Editing a minibinder against a Zobellella nucleotidyltransferase family protein

Target, possibly a single domain of the protein: MIEWSLSERELVLSLLRRHLPPEIRVSVFGSRTKAGKSRPYSDLDLLLTGPDKIPRALLFQLEEAFEQSTLPYRVDIVDAHRISPSFLAAILEDGTELDWRATA

Starting binder, 67 residues: SERRREERRRRARIARIFRYLRQYKRRKRELRRELRRARGGEDRRAIRNRMYALADDFNRATDALSQ

The binder sets two helices against the target. Helix 1 runs from the target's hydrophobic F29, F87, A90 and I91 to its acidic D43, D45, E63, E64, E67 and D76. Helix 2 faces the target's R56, F60 and the stretch from R82 to F87. All structures and binding changes here are computed, and none is measured in the lab. Each step edits the incumbent, the best design so far.

Step 1 is K28A, in helix 1, where the lysine forms salt bridges with the target's E63 and D76. The binder is predicted to gain affinity. A28 makes no lasting contact, but binder N59 gains a hydrogen bond to the backbone of target S84 while other helix 2 contacts lapse. A small resettling may outweigh the lost bridges. This becomes the incumbent.

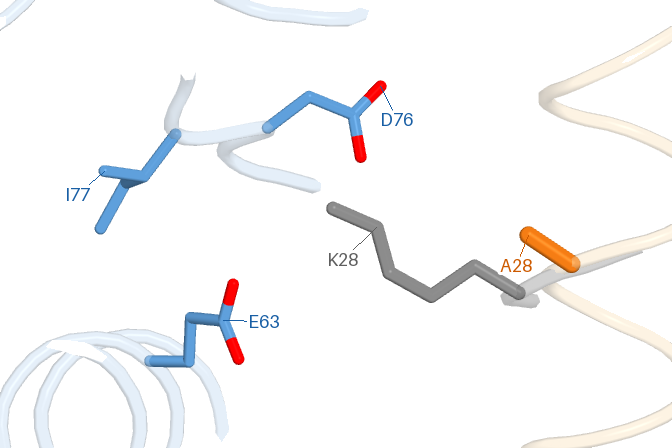
K28A near target E63 and D76, with the old side chain gray, the new one orange and target residues blue. Throughout, dashed lines are the polar contacts of just the one model drawn; the discussion ignores those that don't recur across predictions.

Step 2 is A55L, at a helix 2 alanine with no steady target contact. There is reason to expect weaker binding. The leucine only grazes target R82 and I83, and binder T62 loses a backbone hydrogen bond to target S86, so the bulk may disturb more than it adds. The edit is dropped.

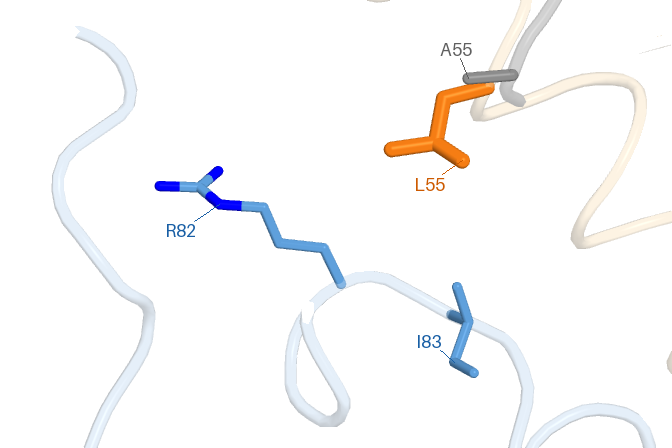
A55L near target R82 and I83.

Step 3 is F18Y, in helix 1, where the phenylalanine packs against target F29, A90 and D94. The predicted result is a large setback. The model cannot place the binder with confidence, perhaps because this mostly nonpolar spot cannot accommodate a hydroxyl. F18 stays.

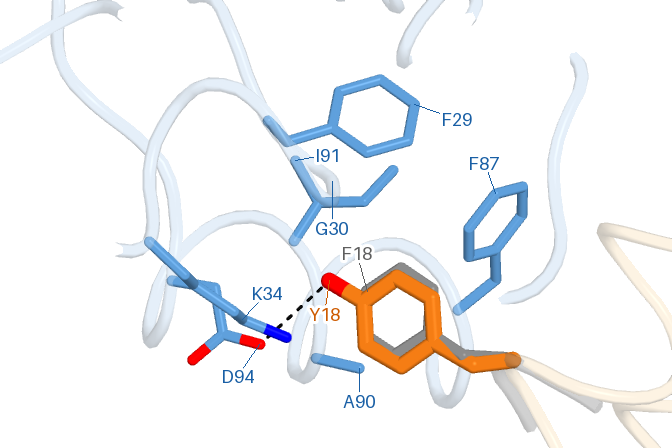
F18Y among target F29, F87, A90, I91 and D94.

Step 4 is L21Y, at a helix 1 leucine resting on target F87. The modelled interaction is greatly strengthened. The tyrosine packs against target F29, D45, V78 and F87 and hydrogen bonds to D45, while binder F18 gains target F87 and I91. A ring with a polar tip seems to suit this border between hydrophobic and acidic surface. The variant becomes the incumbent.

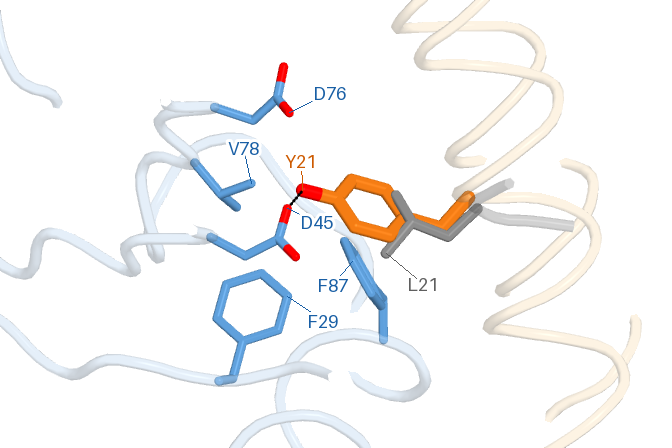
L21Y among target F29, D45, V78 and F87.

Step 5 combines F18I, Y21I and Q67Y. Both rings pack around target F29 and F87, while the binder's terminal Q67 has no steady partner. The variant is expected to be much the weaker binder and is discarded. The pose shifts, I18 keeps only target F29, I21 cannot hydrogen bond to target D45, and Y67 stays free. Losing the rings is the likely cause, though no edit is isolated.

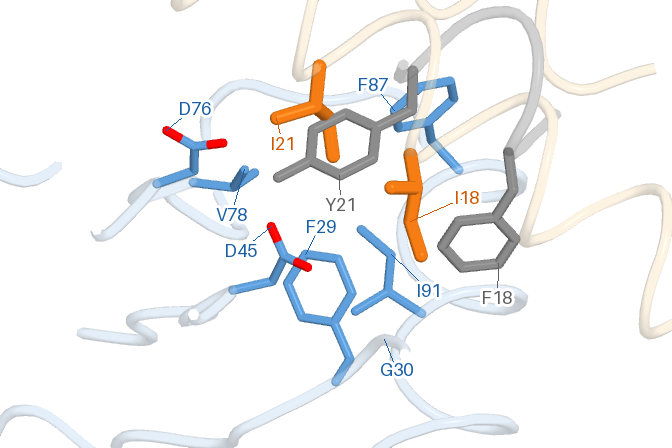
Y21I and F18I near target F29, D45, F87 and I91.

Step 6 combines Q23E, R36K and Y52D. Binder Q23 is off the interface, R36 pairs with target E64 and E67, and Y52 lies on target R56. I'd call the set neutral for predicted binding. E23 stays free, K36 keeps both salt bridges and D52 forms one with target R56, suggesting an even exchange. The incumbent stands.

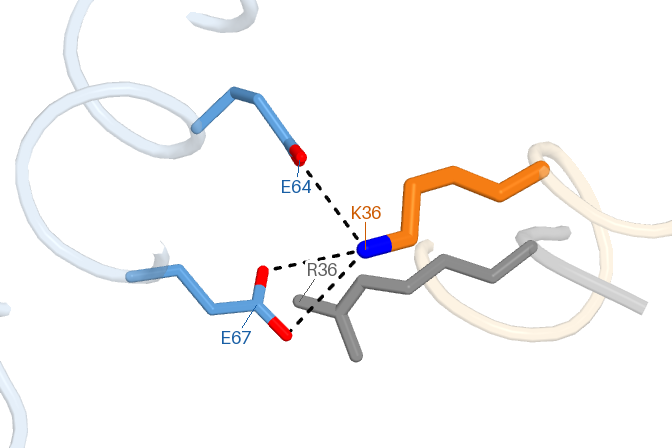
R36K beside target E64 and E67.

Step 7 is F18L, replacing the ring that sits among target F29, F87, A90 and I91. The binder is predicted to lose much affinity. The leucine touches only target D94. Hydrophobicity alone seems insufficient where phenylalanine's size and flat shape fit, and F18 stays.

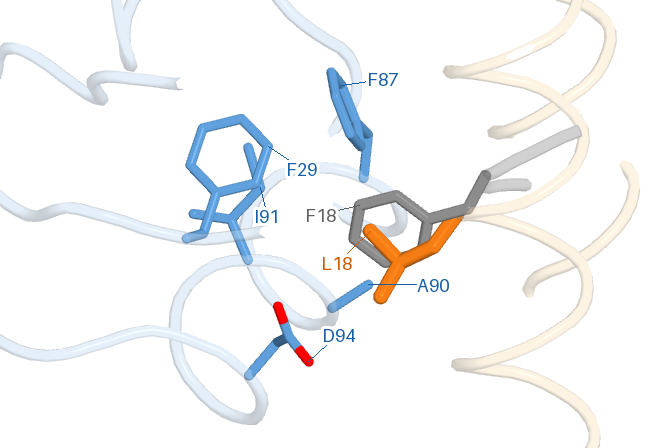
F18L near target F29, F87, A90, I91 and D94.

Step 8 is N59F, in helix 2. The asparagine hydrogen bonds to the backbone of target R82 and S84 and packs on I83. Binding is expected to weaken. The phenylalanine lies against target I83 and S84 but cannot make those bonds, which probably matter more than added packing. N59 stays.

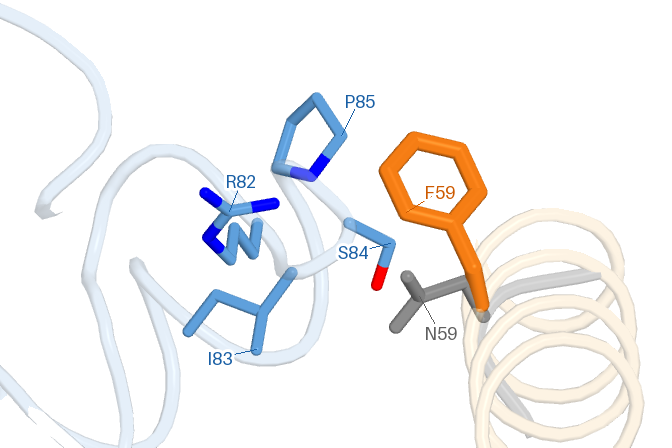
N59F beside target R82, I83 and S84.

Step 9 combines R33E, A55L and D63E. Binder R33 sits near the like charge of target R74, A55 has no steady contact, and D63 brushes target S84, P85 and S86. The prediction is an improvement, and all three edits enter the incumbent. E33 makes no steady contact, L55 grazes target R82, and binder E63 packs on target S84 and P85. Relieved repulsion and closer packing may both help, but neither is isolated, and A55L was unfavorable alone.

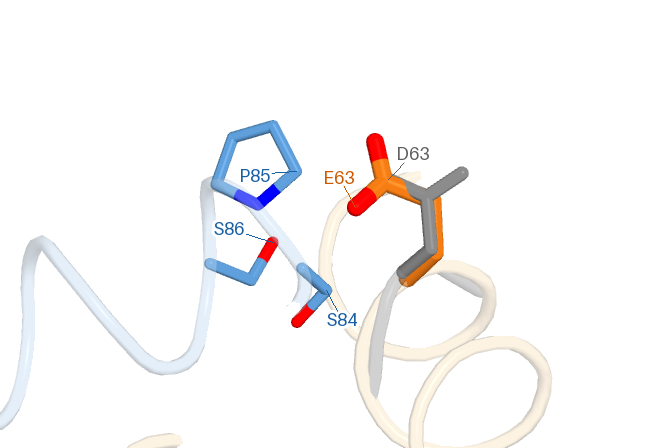
D63E beside target S84, P85 and S86.

Step 10 is Y52H, at the helix 2 tyrosine lying on target R56. The modelled interaction is preserved. Histidine keeps the packing and adds a hydrogen bond to R56, apparently an equivalent way to meet this arginine. The incumbent stands.

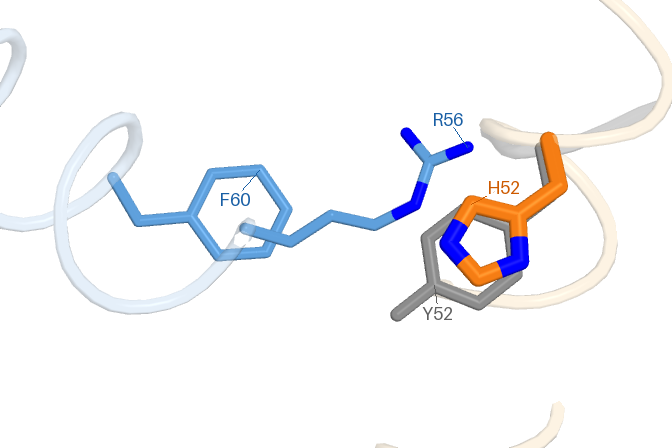
Y52H near target R56 and F60.

Step 11 combines R36I, F58I and E63P. Binder R36 engages target E64 and E67, F58 packs on target F87, and binder E63 rests on target S84 and P85. The variant is predicted to bind far more weakly and is dropped. Both isoleucines lose touch with the target, and the proline only skims target S86. The lost salt bridge, the lost ring and proline's strain on a helix could each contribute.

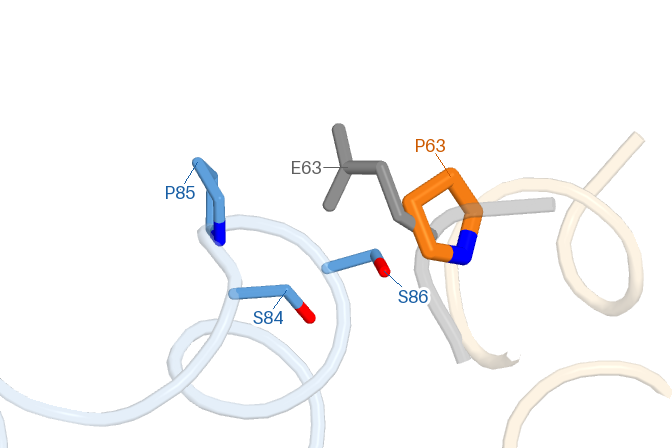
E63P beside target S84, P85 and S86.

Step 12 combines I14E, F18I and R29M, all in helix 1. I14 packs on target A90 and E93, F18 fills its hydrophobic spot, and R29 lies along target R74 while pairing with D76. I'd call this a heavy loser in predicted binding. E14 puts like charge near target E93, I18 loses its contacts, and M29 keeps target R74 but not the salt bridge. Any of these could be costly, and none is kept.

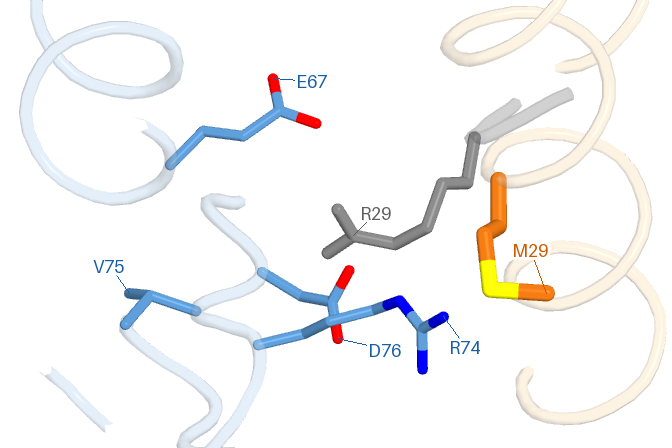
R29M near target R74 and D76.

Step 13 combines R29Q, N59Q and E63V. Binder R29 pairs with target D76, N59 bonds to the backbone of target R82 and S84, and binder E63 packs on target S84 and P85. A large loss in affinity is predicted, so the incumbent stands. Q29 hydrogen bonds to target R74, Q59 merely packs on target R82, and V63 keeps only target S84. The missing salt bridge and backbone bonds are plausible causes that this step cannot separate.

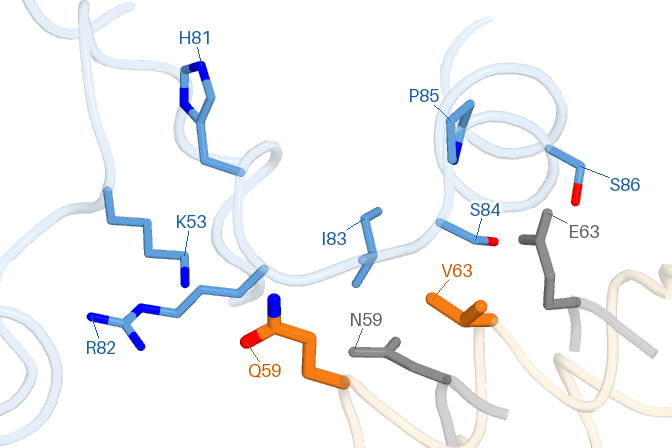
N59Q and E63V near target R82, I83, S84 and P85.

Step 14 is Y52E, again at the tyrosine on target R56. There is reason to expect neither stronger nor weaker binding. A salt bridge to R56 replaces the packing, seemingly another even trade. Y52 stays.

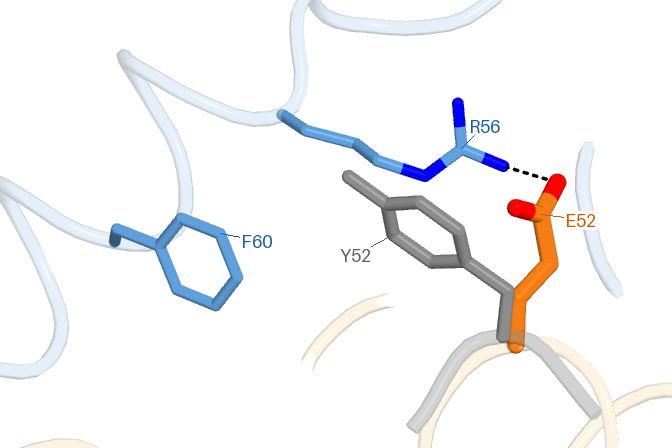
Y52E near target R56 and F60.

Step 15 is E63T, at the binder glutamate on target S84 and P85. The predicted change is neutral. The threonine just brushes target S84 and S86, and a hydrogen bond to S86 passes from binder S66 to the backbone of T62. The glutamate's packing thus looks dispensable, though the incumbent keeps it.

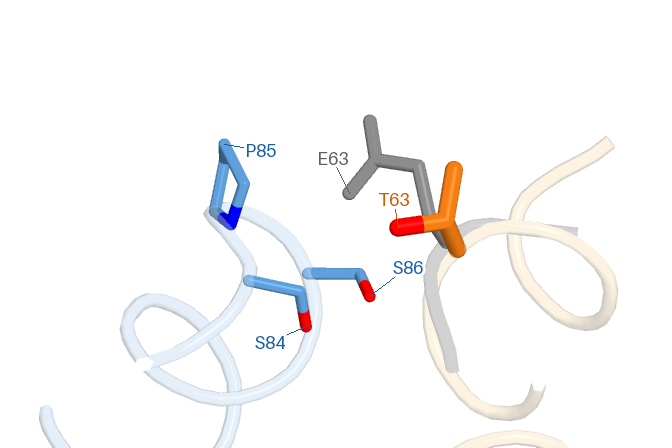
E63T beside target S84, P85 and S86.

Step 16 is F58N, at the helix 2 ring against target F87. The modelled interaction is weakened. The asparagine hardly reaches F87, and binder F18 loses its contact there too, suggesting that these rings support one another. F58 stays.

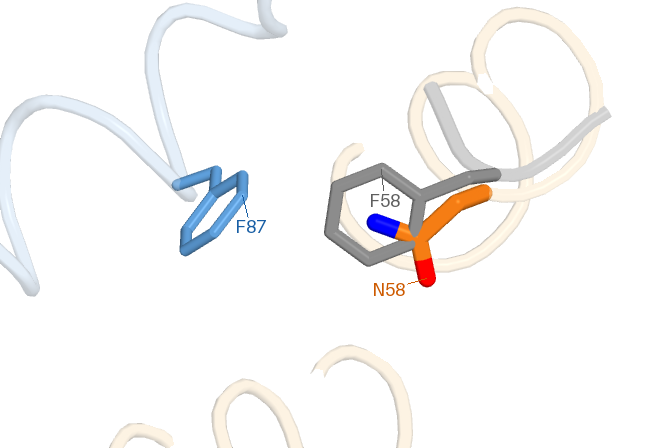
F58N beside target F87.

Step 17 is T62Y, at a helix 2 threonine hydrogen bonded to target S84. The variant is expected to be a far weaker binder. The tyrosine packs on target S86 and F87 but gives up the hydrogen bond, and is probably too large for this close approach. T62 stays.

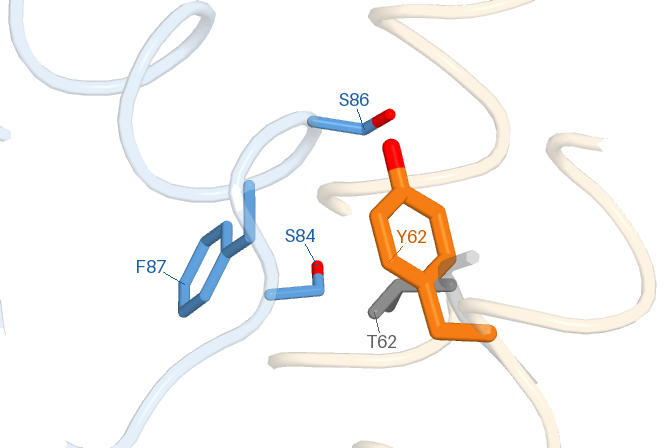
T62Y near target S84, S86 and F87.

Step 18 is Y21K, replacing the tyrosine that spans target F29, D45, V78 and F87. I'd call it a decided loser, with much weaker predicted binding. The lysine still touches target F29 and F87 and pairs with D45 and D76, but it loses V78, and binder K25 and R29 lose their bridges to target D76. It may compete with its neighbors while filling the space less well than the ring. Y21 stays.

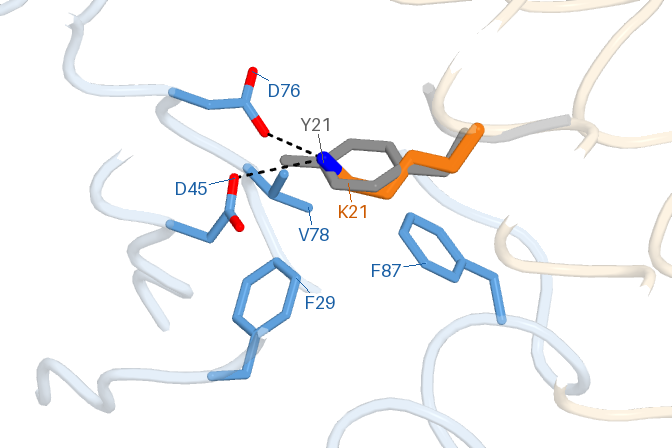
Y21K among target F29, D45, D76, V78 and F87.

The best design is the incumbent from step 9, carrying L21Y, K28A, R33E, A55L and D63E. It has a confidently modelled interface and is predicted to bind far better than the start.

Final binder: SERRREERRRRARIARIFRYYRQYKRRARELREELRRARGGEDRRAIRNRMYALLDDFNRATEALSQ

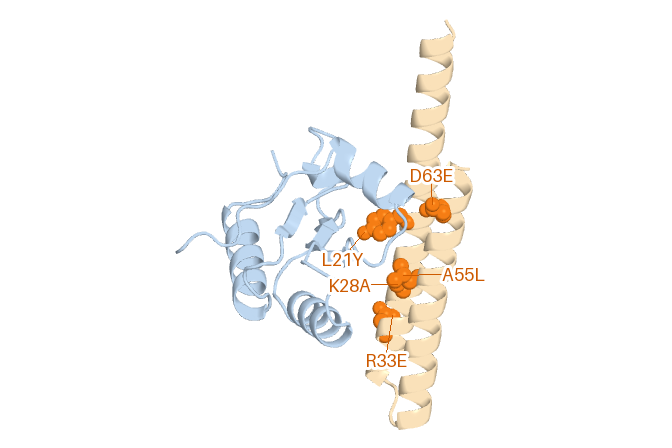
The final complex, with the target pale blue, the binder pale orange and side chains changed from the start as orange spheres.

The predictions favor an aromatic core around the target's F29 and F87. That means phenylalanine at binder positions 18 and 58, and tyrosine at 21, where the hydroxyl reaches target D45. Binder I14 and I17 pack alongside, on target A90. Against the target's R82 to S86 stretch, the favored side chains are compact hydrogen bonders, N59 and T62.

The favored design meets the target's acidic surface with K25, R29, R32 and R36, although none of these is tested alone, and alanine is preferred to lysine at 28. Binder position 52 tolerates tyrosine, histidine or an acid opposite target R56, and 63 accepts glutamate or threonine. The predictions argue against tyrosine or aliphatic side chains at 18, a non-aromatic residue at 21, asparagine at 58, and bulky rings at 59 or 62.